# Substitutions in an antibody Fv against a bacterial nucleotidyl transferase domain protein

The target was a bacterial polymerase nucleotidyl transferase domain-containing protein.

Target sequence: MNKSEIIEILKTLKPQYQQEGMNIVGLFGSFARGEEKSDSDVDIVYEIEKGKTFSMFKYLKYLADLEKSLQHKVDLVRAETIKTDLKPYIYKDMIYV

Starting Fv, with heavy and light chains each numbered sequentially: VH: QVQLTESGPGLVAPSQSLSITCTVSGFSLKDHSLHWVRQPPGKGLEWLVVIWRSGSKDYNSALKSRLSISKDNSKSQVFLKMNSLQTDDTAMYYCARGPALQYWGQGTTLTVSS VL: DIELTQSPATLSVTPGDSVSLSCRASQSVGKKLHWYQQKSHESPRLLIKYAKILASGIPSRFSGSGSGTDFTLSINSVETEDFGMYFCQQDYSDDETFGGGTKLEIK

Predicted structure:
Amino acid sequence: MNKSEIIEILKTLKPQYQQEGMNIVGLFGSFARGEEKSDSDVDIVYEIEKGKTFSMFKYLKYLADLEKSLQHKVDLVRAETIKTDLKPYIYKDMIYV
Amino acid sequence: QVQLTESGPGLVAPSQSLSITCTVSGFSLKDHSLHWVRQPPGKGLEWLVVIWRSGSKDYNSALKSRLSISKDNSKSQVFLKMNSLQTDDTAMYYCARGPALQYWGQGTTLTVSS
Amino acid sequence: DIELTQSPATLSVTPGDSVSLSCRASQSVGKKLHWYQQKSHESPRLLIKYAKILASGIPSRFSGSGSGTDFTLSINSVETEDFGMYFCQQDYSDDETFGGGTKLEIK
Repeated sequence: MNKSEIIEILKTLKPQYQQEGMNIVGLFGSFARGEEKSDSDVDIVYEIEKGKTFSMFKYLKYLADLEKSLQHKVDLVRAETIKTDLKPYIYKDMIYV
Repeated sequence: QVQLTESGPGLVAPSQSLSITCTVSGFSLKDHSLHWVRQPPGKGLEWLVVIWRSGSKDYNSALKSRLSISKDNSKSQVFLKMNSLQTDDTAMYYCARGPALQYWGQGTTLTVSS
Repeated sequence: DIELTQSPATLSVTPGDSVSLSCRASQSVGKKLHWYQQKSHESPRLLIKYAKILASGIPSRFSGSGSGTDFTLSINSVETEDFGMYFCQQDYSDDETFGGGTKLEIK
């Protein structure tokens, strides 16, 4: 599965996650750069809607759902918690969903 | 190019067990899930089981007690077993690569008859 | 398990007609609903994935819509090659299911 296919699936699934307070922001990392290997994670930035809670149970549920849909290990990174020194590396090549 | 090929016994007596193999090429079973789907003659599609890339499995709940699936990544093979066959298990058996079953084999026919 | 009900069971049309096929789920499947075509003596062919994404190599006269429990496959200006069976499938639950199918036949 390449980055174009991943992005199309993420765009399609985004509204159903958004209904529960999880907003998929974008794809970053090796898939976004077209440098993925067979064991590469799909790196995704997400954010939580203001005023919503996002339990560990919901996190694990959506992680598992994304991993099945994309057939790759997924690394979900919460936008609000990205360290300042990492932001240039994460956002530099990011493809917004 | 992605290819899937099913192979099986063709004809089996009632109460016996089915064993069929899906041999894949053009991709690695480490990276993709594989599904089994059957179709009785003149009828619709029935999903049976998936083996995920991790080796975890999910089953059609109505058939779970009779189904077994395993794989050998190094041989690029997935194995389906079904116990206690009956005549209504007569069908075309397909393997297919998920998610959203983009790639299908041509199928292998199983006839369960005395 | 999640039951998928396809309607109508049979749809008789003339080439050039536009048609819609329905798939209804017994509970929400979000967008995890896929559409397949099957012609006589062939393996199924993926048409639409995730309710609306056209699969590779599928003509643009095919389109999908819906979410949750109600889904539609549309064929704009049916061609003679389009006659056959159409199935919906959900993979939202761990117990995946197909609908019973709609037969598209020449009038």

All structures here were computed, and every statement about binding rests on a prediction of the interface, not on a measurement.

## Trial 1: heavy R53Y + light K31M + light Y50I + light I53D

These four substitutions were predicted to impair binding severely. Heavy R53 had rested against target H72, and light K31 against T12, with a backbone hydrogen bond to Q16. Light Y50 had covered target I9, T12 and L13 and hydrogen-bonded to the S69 backbone, while light I53 had met E8, I9 and T12.

The variant could not be placed reliably on the target. Removing an aromatic ring and putting a carboxylate near I9 and E8 may have spoiled a largely nonpolar patch, but no single substitution could be blamed. The starting Fv remained the working design.

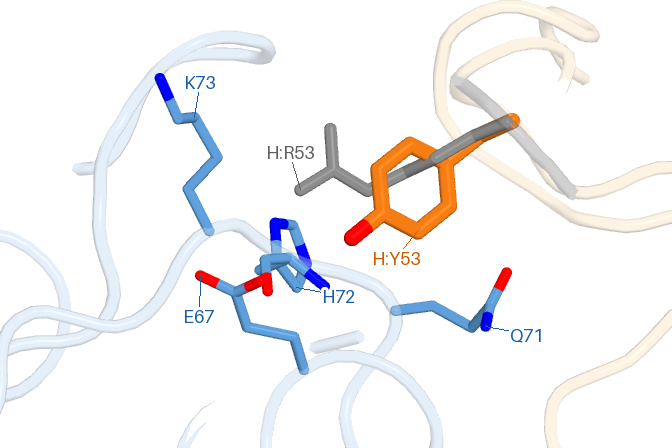
Heavy R53Y, overlaid on the earlier design's pose near target E67, Q71, H72 and K73, with the old side chain gray, the new one orange and target residues blue. In every panel, a dashed line is a polar contact in that particular model; the description keeps to bonds found in a majority of the models.

## Trial 2: light K31A

With light K31A, the modelled interaction got stronger. In CDR-L1, alanine kept both the contact with target T12 and the backbone hydrogen bond to Q16, so neither needed lysine's length or charge. Elsewhere, heavy S33 lost one of its hydrogen bonds to target Q71. The contacts did not explain the gain, although shedding a flexible, charged side chain may have helped. K31A entered the working design.

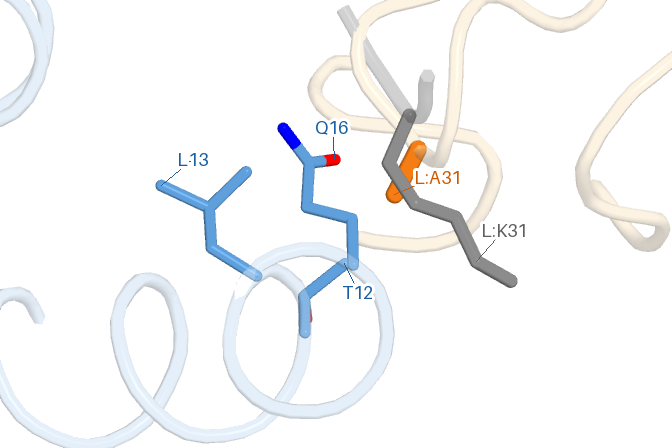
Light K31A beside target T12, L13 and Q16.

## Trial 3: heavy W52R + heavy P99A + light G30Q + light Y50F

This combination was predicted to improve binding. Light Q30 lay against target Q16, which glycine had only grazed. Light F50 met I9 and S69, giving up tyrosine's hydrogen bond and its contacts with T12 and L13. Heavy A99 kept proline's contact with target Q71 but not with S69. Heavy W52 had leaned on target K68, and arginine now brought a second positive charge close to that lysine.

Light D91 gained a backbone hydrogen bond to K68. Meanwhile, heavy D58 lost its salt bridge to K68, and heavy S33 and R53 lost hydrogen bonds to Q71 and H72, respectively. This mixed balance did not reveal which substitution helped, and all four were carried forward.

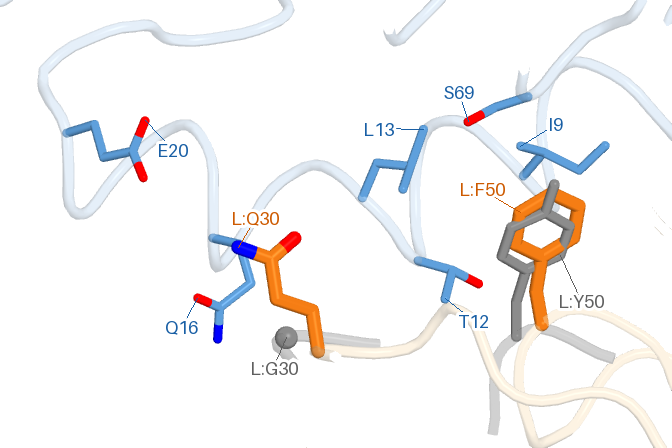
Light Y50F and G30Q with target I9, T12, L13, Q16, E20 and S69.

## Trial 4: heavy R53W + light F50M + light I53V + light D91I

The modelled interaction became much weaker with this set. Heavy W53 spread over target E67, H72 and K73, where arginine had only brushed E67 and K73. Light M50 added L13 to phenylalanine's contacts, and light S93 gained a backbone hydrogen bond to target K68.

However, light V53 no longer reached I9. Light I91 kept the backbone hydrogen bond to K68 but lost aspartate's snug contact and its complementary charge. Those losses may have outweighed the new contacts, and the set was discarded.

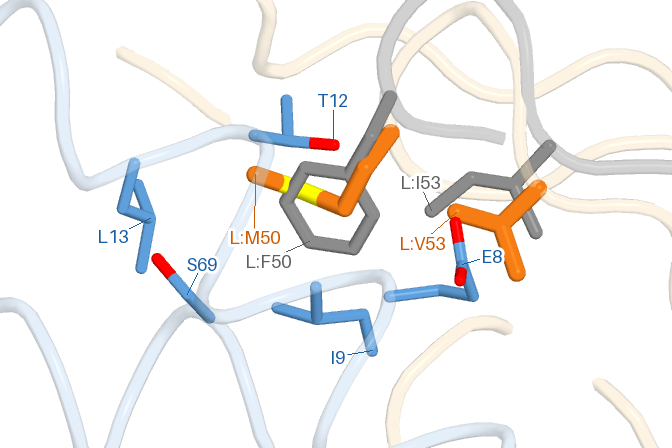
Light F50M and I53V facing target E8, I9, T12, L13 and S69.

## Trial 5: light K32Y

Light K32Y was predicted to weaken binding sharply. The CDR-L1 lysine had formed a salt bridge with target D65, which a neutral tyrosine could not reproduce. No dependable pose emerged, suggesting that the charge pair helped locate the antibody. The working design kept K32.

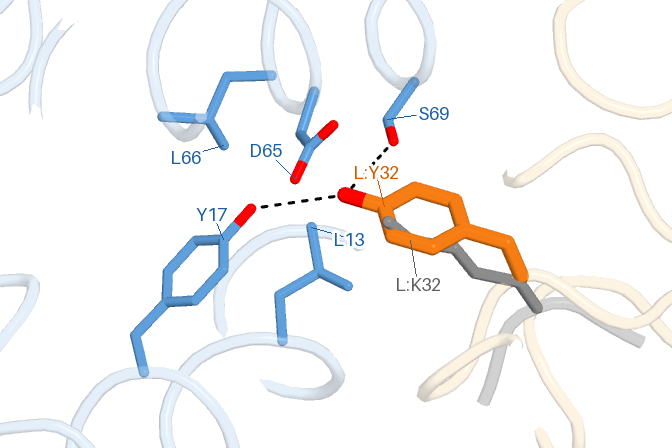
Light K32Y near target L13, Y17, D65, L66 and S69.

## Trial 6: heavy H32L

Predicted binding was essentially unchanged by heavy H32L. The CDR-H1 histidine had made no consistent contact with the target, whereas leucine settled against Q71. A nonpolar touch on this polar loop residue apparently offered little, and the substitution was not adopted.

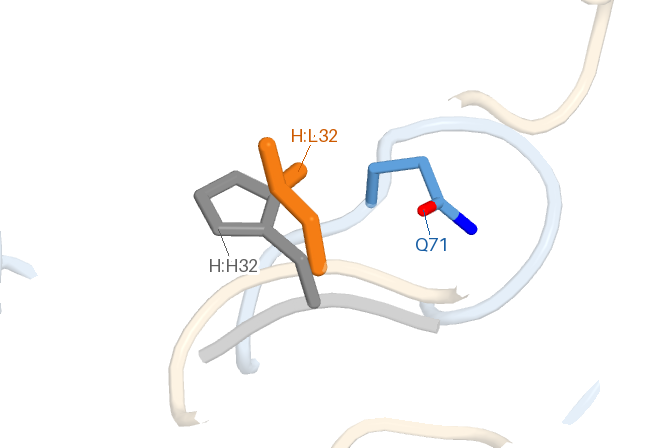
Heavy H32L next to target Q71.

## Trial 7: heavy R53D + light F50M + light I53R + light D91Q

Together, these substitutions were predicted to impair binding greatly, and the model gave no trustworthy placement for the variant. Heavy D53 put a negative charge where arginine had been near target E67 and K73. Light F50M and I53R replaced both side chains that had covered target I9, one with a charged residue, and light D91Q removed the acid beside K68. Any of these could have contributed, and none was kept.

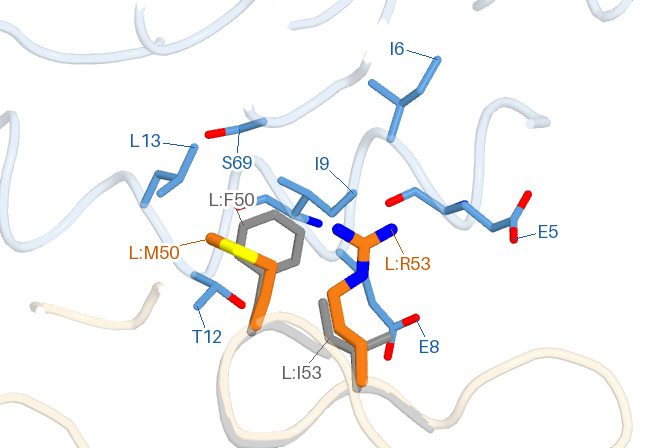
Light I53R and F50M, overlaid on the earlier design's pose near target E5, I6, E8, I9, T12, L13 and S69.

## Trial 8: heavy G98E

Heavy G98E left the modelled interaction about as strong as before. The CDR-H3 glycine had scarcely reached target Q71. Glutamate lay against it but gained no hydrogen bond or salt bridge. As with H32L, extra contact alone seemed to bring little here, so glycine stayed.

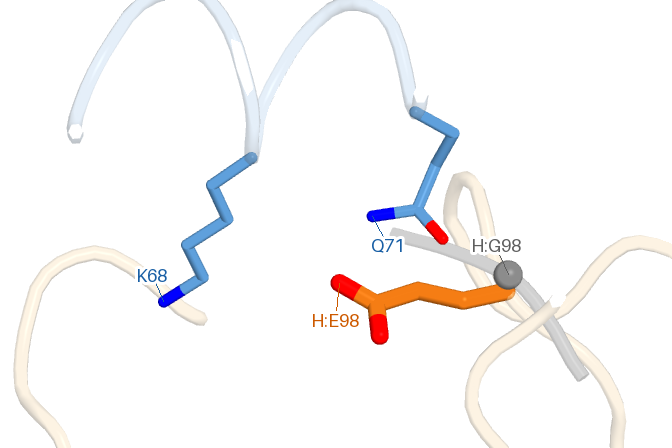
Heavy G98E with target K68 and Q71.

## Trial 9: light K52T

Light K52T made no appreciable difference to predicted binding. In CDR-L2, the shorter threonine nearly lost lysine's contact with target T12, while heavy R53 gained a salt bridge to E67. Either the T12 contact mattered little or the two changes offset each other. The working design retained K52.

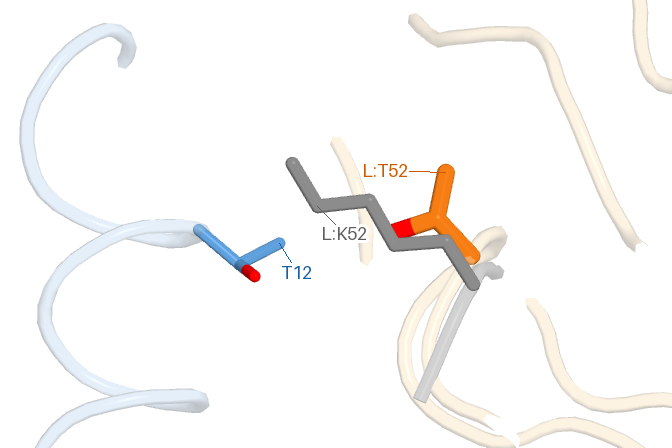
Light K52T beside target T12.

## Trial 10: light I53F

The modelled interaction weakened drastically with light I53F. The CDR-L2 isoleucine had fitted against target E8 and I9, and the phenylalanine variant had no reliable pose. Since both residues are hydrophobic, the likelier problem was shape, with a broad, rigid ring fitting poorly against the helix. The substitution was rejected.

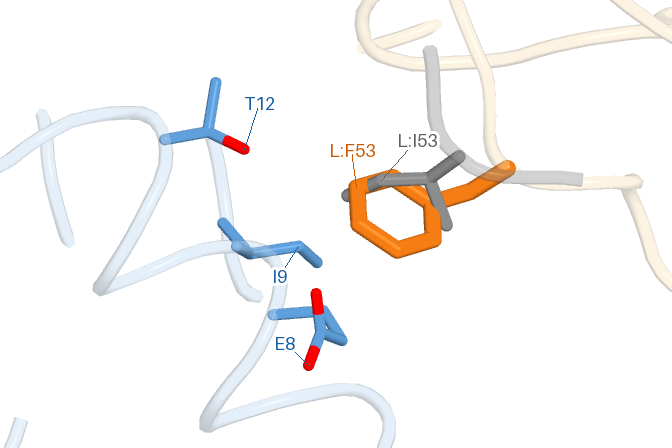
Light I53F facing target E8, I9 and T12.

## Trial 11: light K49D

Light K49D was predicted to weaken binding greatly. This framework lysine had only skimmed target E5, yet the aspartate variant could not be positioned with confidence. Reversing the charge probably turned attraction into repulsion, which can act even where side chains hardly meet. K49 was retained.

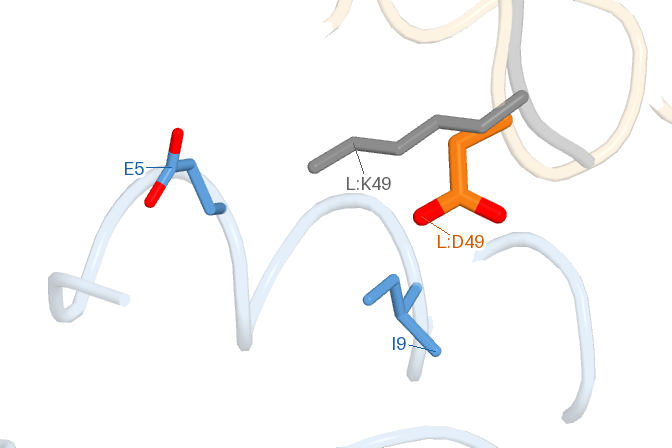
Light K49D near target E5 and I9.

## Trial 12: light I53V

On its own, light I53V was predicted to impair binding, though less severely than I53F. Valine, one carbon shorter than isoleucine, kept the contact with target E8 but lost I9. It may therefore have accounted for part of the decline in trial 4. With both smaller and larger residues faring worse, isoleucine appeared well matched to the site and stayed in place.

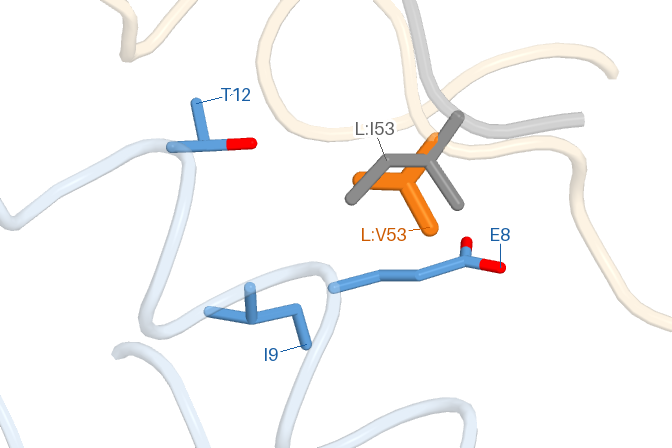
Light I53V with target E8, I9 and T12.

## Trial 13: heavy R53P + light Q30G + light K32R + light S93D

This group made the modelled interaction far weaker and left the pose uncertain. Light Q30G removed the side chain that had met target Q16. Light K32R kept the positive charge that had paired with D65 but altered its geometry. Heavy R53P put a backbone-constraining proline in CDR-H2 near target E67 and K73, and light S93D added an acid where serine had just reached K68. Their effects could not be separated, and the working design was unchanged.

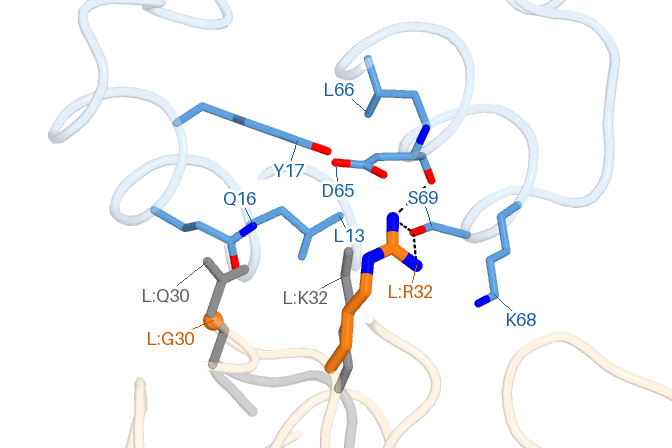
Light K32R and Q30G near target L13, Q16, Y17, D65, L66, K68 and S69.

## Trial 14: heavy S33D

Heavy S33D was predicted to strengthen binding. In the working design, the CDR-H1 serine had made only marginal contact with target Q71. Aspartate sat against Q71 and hydrogen-bonded to it through both backbone and side chain. A carboxylate is a good acceptor for a glutamine amide, which may explain why this helped when simple contact from heavy L32 or E98 had not. S33D joined the working design.

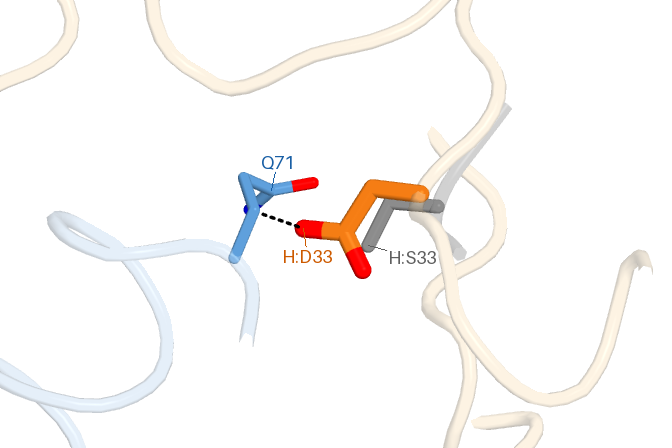
Heavy S33D beside target Q71.

## Trial 15: light K32Y

Tried on the working design containing heavy D33, light K32Y was again predicted to impair binding severely. This time a pose was obtained, with tyrosine lying against target L13 and hydrogen-bonding to S69. These contacts apparently could not make up for the lost D65 salt bridge, and lysine was kept.

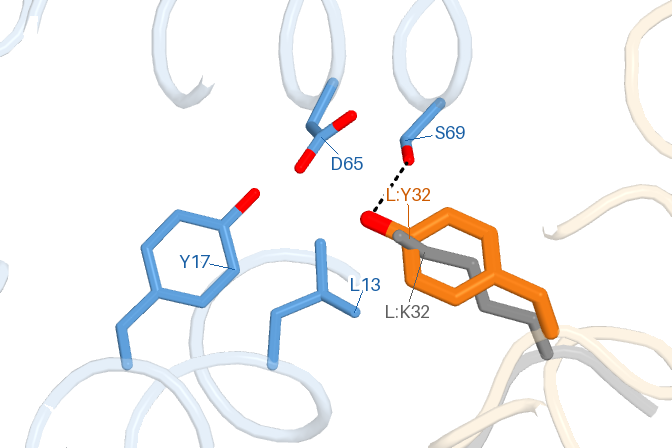
Light K32Y with target L13, Y17, D65 and S69.

## The resulting design

The best design came from trial 14 and carried heavy S33D + W52R + P99A and light G30Q + K31A + Y50F. It was predicted to bind far more strongly than the starting Fv, with moderate confidence in the modelled interface.

Final sequence: VH: QVQLTESGPGLVAPSQSLSITCTVSGFSLKDHDLHWVRQPPGKGLEWLVVIRRSGSKDYNSALKSRLSISKDNSKSQVFLKMNSLQTDDTAMYYCARGAALQYWGQGTTLTVSS VL: DIELTQSPATLSVTPGDSVSLSCRASQSVQAKLHWYQQKSHESPRLLIKFAKILASGIPSRFSGSGSGTDFTLSINSVETEDFGMYFCQQDYSDDETFGGGTKLEIK

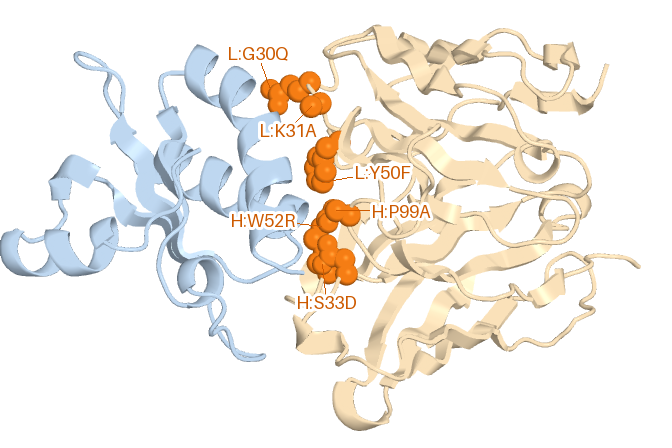
The whole final complex, with the target pale blue, the Fv pale orange and side chains that differ from the start as orange spheres.

## What the predictions favored against this target

The predictions favored positive charges facing the target's helical acids: light K32 opposite D65 and light K49 opposite E5, both forming salt bridges in the final model. Heavy R53 paired with target E67 and light D91 lay against K68, but these two were only ever replaced alongside other residues, so their individual importance remained uncertain.

At target I9, the preferred partner was a nonpolar side chain of closely matched size, light I53, accompanied by F50. A small residue suited light position 31, and aspartate at heavy position 33 supplied hydrogen bonds to target Q71. Heavy R52 and A99 and light Q30 and F50 arrived together, so none earned separate credit, least of all R52 with its like charge beside K68.

The changes to avoid were tyrosine at light 32, an acid at light 49, and a smaller or bulkier residue at light 53. Extra contact with Q71 without hydrogen bonding brought no predicted gain.